# Mutations in a minibinder against the Glcg protein

The target was the Glcg protein from Pseudomonadota.

Target sequence: MVDIVPTHRLTHEATMKMLAAGVAKADEIGVKIALAVCDQSCQILGYLVMDGARFFAARTTTKKAMTAASQRLPTGYAAPEQVLSMQIRMDGDFTNMPGGLPIIYDGQVIGGIGAGGAKQEEDVIVAKAALAALGLPETKA

Starting binder sequence: MEEKVKEILRRMAEGTATQEDKDFLLNFGKQPGNALIFMKLIEEVAEEYEDSDLFGEMDVAYEEAVSILLAAIRQ

Predicted structure:
């Protein structure tokens, strides 16, 4: 038993790199989105709204990042019974809408990335591109 | 009754839901046994919008619908 464990955290350079890569992918596929990056404690490390993104994209995108970090899984695939339980337990600070991905390093979730404001597939494509910019050896929980 | 709930959820995503519609959802969620049904209907309607230009609006409607459901449970 140990009382203290080492952990990892994202640098602000990594956050900036992810946000930039997400914007580049959104531009490539012709969409306007919002992006959010959080740490493993669901503190927002970076947030960006592209010019022309719809204003409500901001409200849901941070939930996607935080949910993915908390559940250690992409958003959008929980069963309704699990969603209801999580919505009650999280008091609505949970989303099952696709577009959130966990950030995984050394077998541990160290944060989450979210994209919102476009179609489901487009949000996921943008979030994946942002995550891939880090070049991490492990991209899922 | 379930189809009316789904129609209201679609109107929320499309920006045409009325306060009467939202009051109907609140009352529906207050009925015993309806919380899980309500959550399932929210997920079903959200899935209908996955390829839609309105998917972003459905994100917001999803959150508003869940807020109504949680309010119903607390009463």
């Amino acid at each position: 038993m140990v009382d203290i464990v080492p952990t990892h955290r994202l640098t602000h350079e990594a956050t900036m790199k992810m946000l930039a890569a997400g914007v580049a992918k959104a531009d490539e596929i012709g969409v306007k989105i919002a992006l959010a990056v959080c740490d493993q404690s669901c503190q927002i490390l970076g947030y960006l709204v592209m010019d022309g993104a719809r204003f409500f994209a901001a409200r849901t995108t941070t939930k996607k990042a935080m949910t993915a970090a908390s559940q250690r899984l992409p958003t959008g695939y929980a069963a309704p019974e699990q969603v209801l339980s999580m919505q009650i337990r999280m008091d609505g600070d949970f989303t099952n809408m696709p577009g959130g991905l966990p950030i995984i390093y050394d077998g541990q979730v160290i944060g989450g990335i979210g994209a919102g404001g476009a179609k489901q597939e487009e949000d996921v494509i943008v979030a994946k591109a942002a995550l891939a910019a880090l070049g991490l050896p492990e991209t899922k929980a | 009754m379930e189809e009316k709930v789904k129609e209201i959820l679609r109107r929320m995503a499309e920006g045409t839901a009325t306060q009467e519609d939202k009051d109907f959802l609140l009352n529906f969620g207050k009925q015993p046994g309806n919380a899980l049904i309500f959550m399932k209907l929210i997920e079903e309607v959200a899935e209908e919008y996955e390829d839609s230009d309105l998917f972003g609006e459905m994100d917001v409607a999803y959150e508003e619908a869940v807020s109504i459901l949680l309010a119903a449970i607390r009463q």

All structures and outcomes here were predicted computationally, and none was checked by experiment.

## F55Y

Phe55, in the binder's fourth helix, lay against target Met97, Lys119 and Gln120. With F55Y in place, the target was predicted to be engaged about as well as by the starting design, which remained the working design. Tyrosine kept the same partners, so its hydroxyl apparently added little. Elsewhere, binder Glu43 and Ala46 lost their packing against target Asn96 and Met97, respectively.

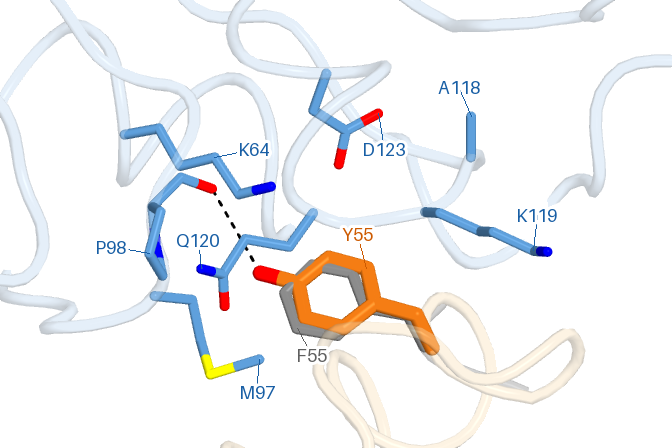
F55Y near target Met97, Lys119 and Gln120, with the old side chain gray, the new one orange and target residues blue. Only one of the repeated predictions is pictured each time, with dashes for its possible hydrogen bonds; the text goes by what most predictions agree on, which may be fewer bonds.

## E57K and E63W

Binder Glu57 formed a salt bridge with target Arg54 and touched Phe56, while binder Glu63 paired with target Lys63 and touched Thr60. Predicted affinity for the E57K/E63W mutant was lower than for the working design. It could not be placed reliably on the target. Removing two acids that faced basic residues was a plausible cause, though neither mutation was tested alone.

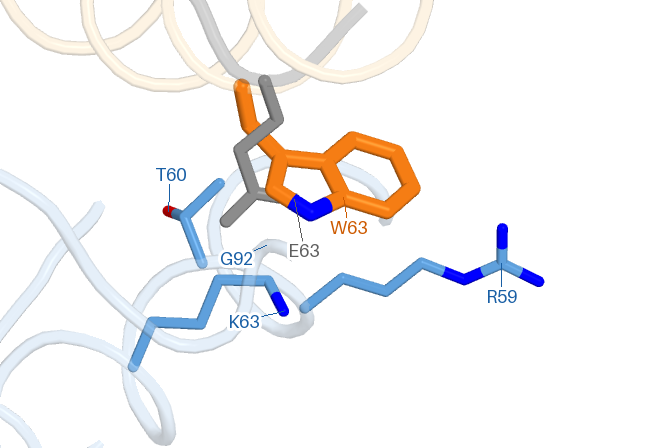
E63W beside target Arg59, Thr60 and Lys63.

## Y62F and L69D

Binder Tyr62 hydrogen-bonded to the backbone of target Asn96 and rested on Met97, and binder Leu69 touched target Leu84. For the Y62F/L69D mutant, the modelled interface bound far worse. No dependable binding geometry emerged. Phenylalanine lacks the hydrogen-bonding hydroxyl, and aspartate would put a charge against a hydrophobic side chain, so either or both could have been responsible.

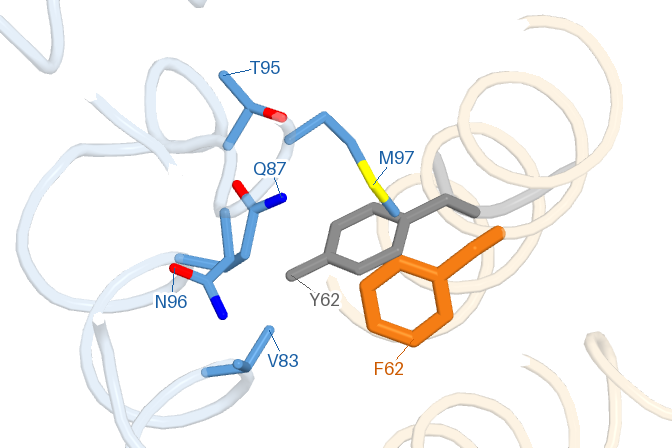
Y62F with target Gln87, Asn96 and Met97.

## R74V

Binder Arg74 made a salt bridge with target Asp91. Put simply, R74V was predicted to leave the binder sticking much as before, and it was not kept. Valine found no lasting partner, suggesting that the bridge was worth little, as is common when water can compete for both charges.

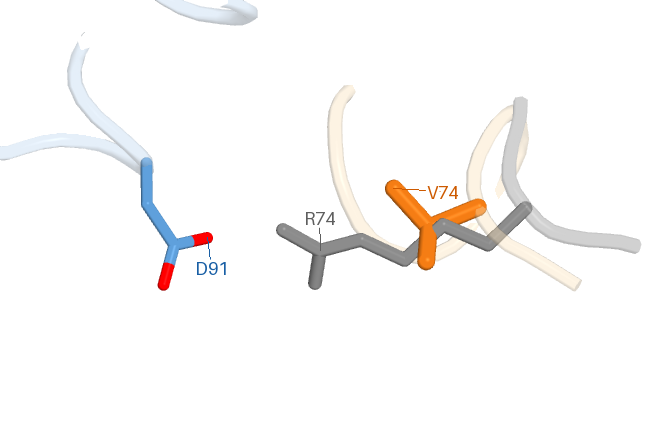
R74V near target Asp91.

## F55E and Y62M

Binder Phe55 and Tyr62 both touched target Met97, with the first also reaching Lys119 and Gln120 and the second bonding to the Asn96 backbone. Swapping in F55E and Y62M gave a weaker predicted binder. Its position on the target was uncertain. Losing the tyrosine's ring and hydrogen bond may have hurt, as may bringing an acid near target Asp123.

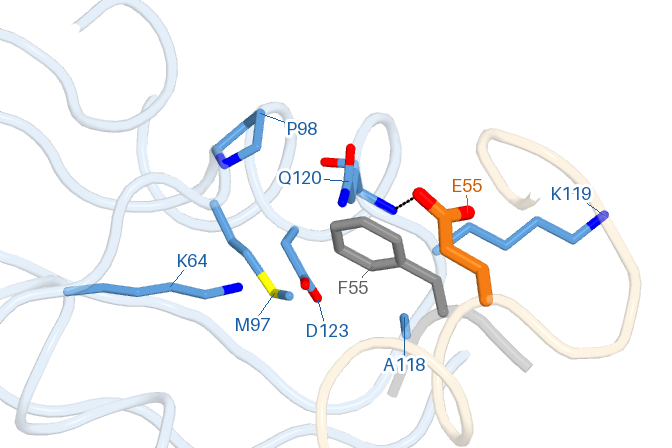
F55E among target Met97, Lys119, Gln120 and Asp123.

## E63D

Glu63, midway along the binder's fourth helix, touched target Thr60 and paired with Lys63. With E63D in place, the target was engaged better in the prediction, and this became the working design. Aspartate retained both contacts, while hydrogen bonds from binder Glu50 to target Gln120 and from binder Asp53 to target Arg54 disappeared. The contacts did not explain the gain, although a shorter acid might give up less flexibility to make the same bridge.

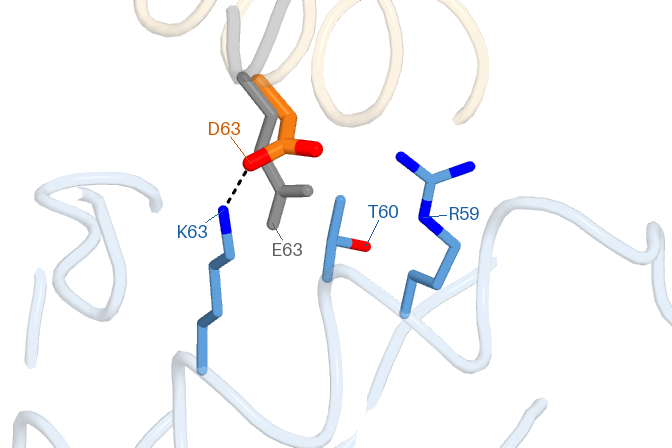
E63D alongside target Arg59, Thr60 and Lys63.

## E47Q

Glu47, in the binder's third helix, had no consistent contact with the target. The E47Q mutant's computed affinity was similar to that of the working design, which stayed unchanged. Glutamine made no regular contact either, so the charge here probably mattered little.

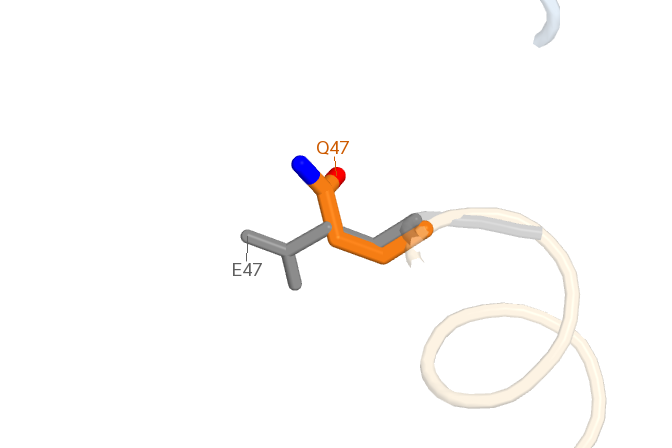
E47Q, with no target residue close enough to be drawn.

## F55R

This mutation replaced the ring of binder Phe55, which lay on target Met97, Lys119 and Gln120, with a long basic side chain. For the F55R mutant, the interface was predicted to bind about the same, and it was set aside. Arginine kept those partners, reached target Ala118 and hydrogen-bonded to Gln120, to which binder Glu50 also gained hydrogen bonds. The cost of desolvating arginine beside a lysine may have offset these additions.

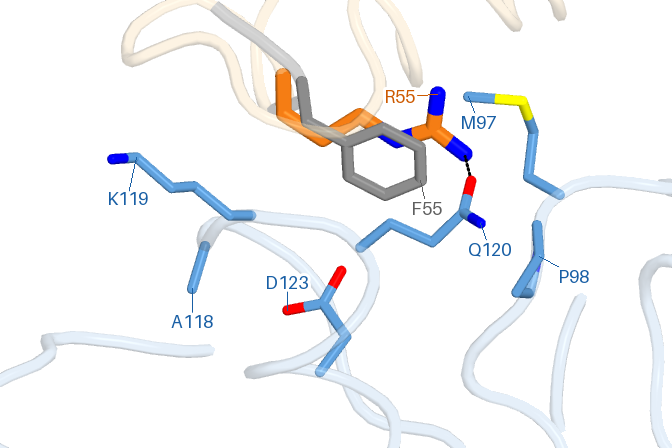
F55R near target Met97, Ala118, Lys119 and Gln120.

## A35I

Ala35, in the binder's third helix, only grazed target Leu84. In short, A35I was expected to make the binder stick about as tightly as before, and it was not carried forward. Isoleucine did settle against Leu84, and binder Phe55 picked up target Pro98. Binder Leu36, Met39 and Leu69 already contacted that leucine, perhaps leaving little to gain.

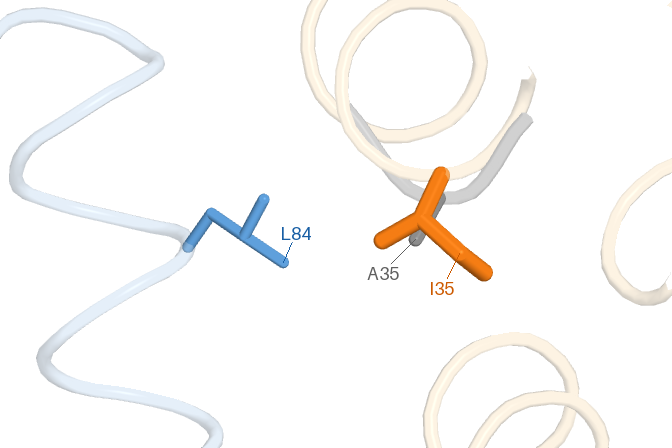
A35I next to target Leu84.

## A46W and R74H

Ala46, in the binder's third helix, sat against target Met97, and binder Arg74 paired with target Asp91. With A46W and R74H swapped in, the binder ended up far weaker in the prediction. Tryptophan still touched Met97, histidine lost the salt bridge, and binder Met39 gained contact with target Pro80. Since R74V had shed that bridge harmlessly, crowding by tryptophan seemed the likelier cause, but it was never isolated.

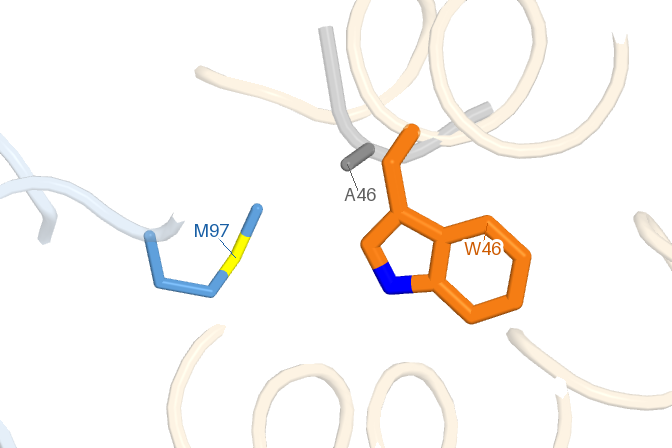
A46W beside target Met97.

## E50A and F55A

Binder Glu50, in the loop between the third and fourth helices, now only brushed target Gln120, while binder Phe55 lay on target Met97, Lys119 and Gln120. With E50A and F55A in place, the target was predicted to be engaged better, and both joined E63D in the working design.

Ala50 nestled against target Gln120 and formed a hydrogen bond between their backbones. Ala55 kept only target Lys119, which gained a salt bridge with binder Asp51. Smaller side chains may have let the loop sit more snugly, though the credit belonged to the pair.

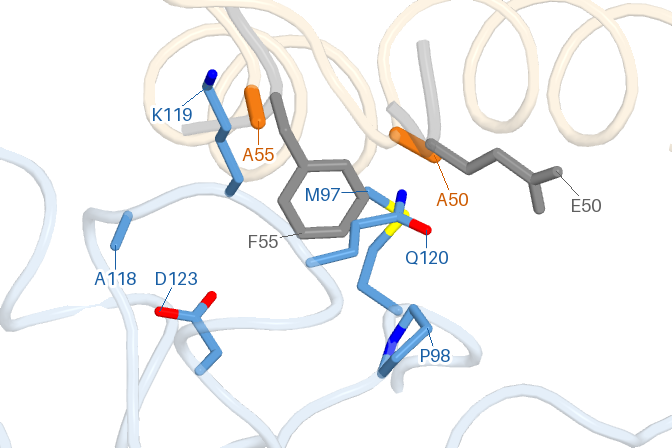
F55A and E50A with target Met97, Lys119 and Gln120.

## E43F

Glu43, in the binder's third helix, touched and hydrogen-bonded to target Asn96. Predicted affinity for the E43F mutant was close to the working design's, so glutamate stayed. Phenylalanine lost the hydrogen bond but spread over target Ala79, Pro80, Val83 and Asn96. Binder Tyr62 also gained a hydrogen bond to target Gln87 and contact with Thr95. These gains and losses apparently balanced.

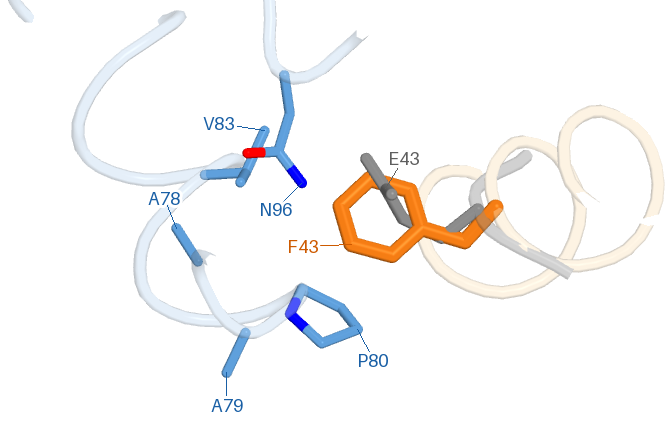
E43F among target Ala79, Pro80, Val83 and Asn96.

## A50G

Binder Ala50 held target Gln120 through both packing and a main-chain hydrogen bond. For the A50G mutant, the modelled interface bound essentially no differently, and alanine was retained. Glycine preserved the hydrogen bond without the packing, and binder Asp59 lost contact with target Met97. The methyl group therefore seemed dispensable.

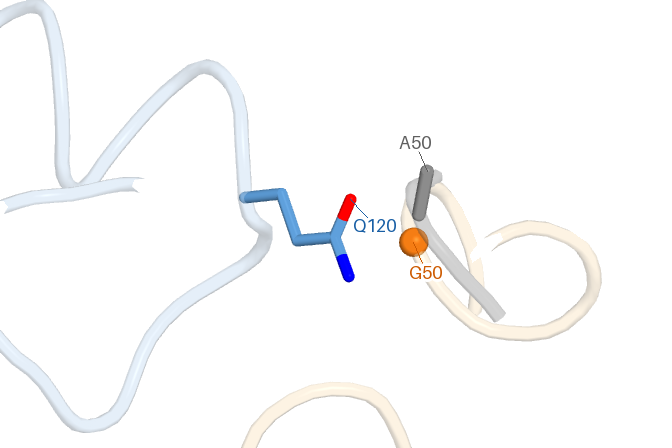
A50G next to target Gln120.

## E47Q and S67Q

Binder Glu47 now skimmed target Gln120, and Ser67 in the binder's fourth helix had no regular partner. Put simply, E47Q with S67Q was predicted to make the binder stick more tightly, and both entered the working design.

Gln47 still only skimmed Gln120, while Gln67 came just within reach of target Arg59, Lys63 and Gly92. E47Q alone had been neutral in an earlier background, which pointed tentatively to the longer polar side chain at position 67. Such faint contacts offered only a partial explanation.

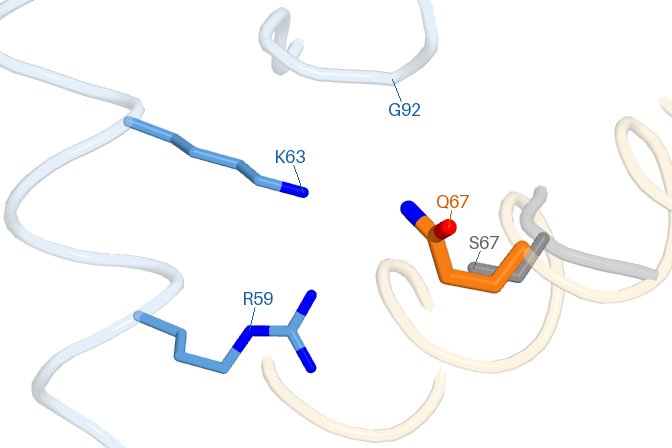
S67Q near target Arg59, Lys63 and Gly92.

## A55W and D59N

Binder Ala55 touched target Lys119. Binder Asp59 lay against target Thr60 and Met97 and formed a salt bridge with Lys64, close to the like-charged Asp123. Swapping in A55W and D59N produced a far weaker predicted binder.

Tryptophan contacted target Met97, Pro98, Lys119 and Gln120 and hydrogen-bonded to Asp123. Asparagine kept its packing but lost the bridge to target Lys64. That loss, renewed bulk beside the loop, or both may have outweighed the added contacts.

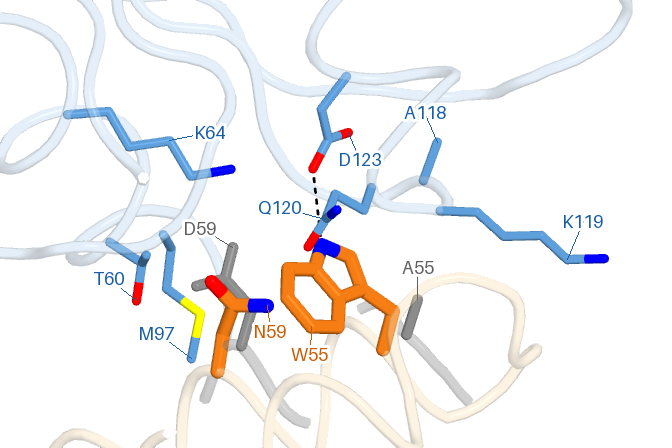
A55W and D59N with target Lys64, Met97, Lys119 and Asp123.

## M39F and L70I

Binder Met39 rested on target Val83 and Leu84, and binder Leu70 on target Gln87 and Ile88. With M39F and L70I in place, computed engagement of the target was worse than for the working design. Phenylalanine added target Pro80, while isoleucine left Gln87 and Ile88 for Asp91. A rigid ring or a beta-branched side chain may have fitted this target helix less well, but their effects could not be separated.

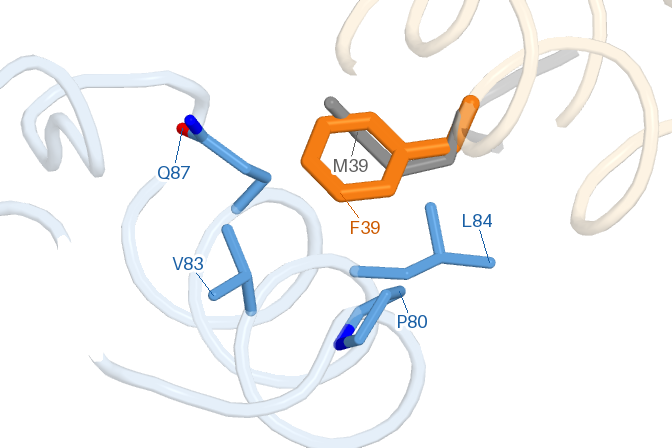
M39F beside target Pro80, Val83 and Leu84.

## D51L and D53Y

In the binder's loop, Asp51 now had only a glancing contact with target Lys119, while binder Asp53 formed a salt bridge with it. The D51L/D53Y mutant's predicted affinity was far lower than the working design's. No trustworthy arrangement of the complex was obtained. Removing both acids may have weakened attraction to the lysine or changed the loop's shape, since aspartates often stabilize turns.

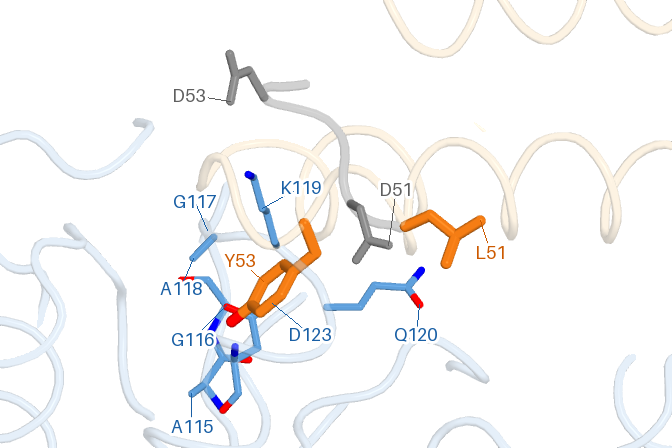
D53Y and D51L, laid onto the earlier design's pose, near target Ala118, Lys119 and Gln120.

## The final design and what the target wants

The best design carried E47Q, E50A, F55A, E63D and S67Q. It was predicted to bind far better than the starting design, with a confidently modelled interface.

Final binder sequence: MEEKVKEILRRMAEGTATQEDKDFLLNFGKQPGNALIFMKLIEEVAQEYADSDLAGEMDVAYDEAVQILLAAIRQ

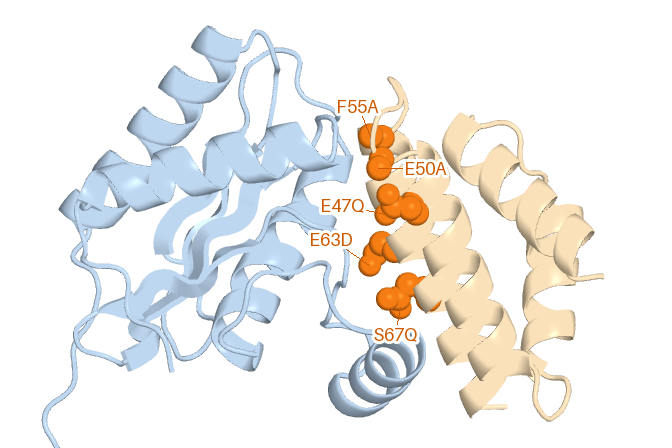
The whole final complex, with the target pale blue, the binder pale orange and side chains that differ from the start as orange spheres.

The predictions favored a hydrophobic face along the target helix spanning Pro80 to Ile88, supplied by binder Leu36, Met39, Val66, Leu69, Leu70 and Ile73. Binder Ala46 and Tyr62 covered target Met97, and binder Val60 met target Phe56. Extra hydrophobic contact from binder positions 35 or 43 brought no clear benefit.

They also favored binder acids opposite the target's basic residues: Asp53 facing Lys119, Glu57 facing Arg54, Asp59 facing Lys64, and Asp63 facing Arg59 and Lys63. Aspartate over glutamate at binder position 63 was the only gain traced to a single mutation. Small residues at binder positions 50 and 55 were favored together, as were glutamines at 47 and 67, whereas the salt bridge from binder Arg74 appeared optional.

The changes to avoid were all seen in paired mutations, so individual blame remained uncertain. The predictions disfavored mutants that removed those bridging acids, replaced Tyr62, put a charge at Leu69, crowded position 46, or reshaped Met39 and Leu70 together. Overall, they favored matched charges and compact side chains around the binder's loop over simply adding contacts.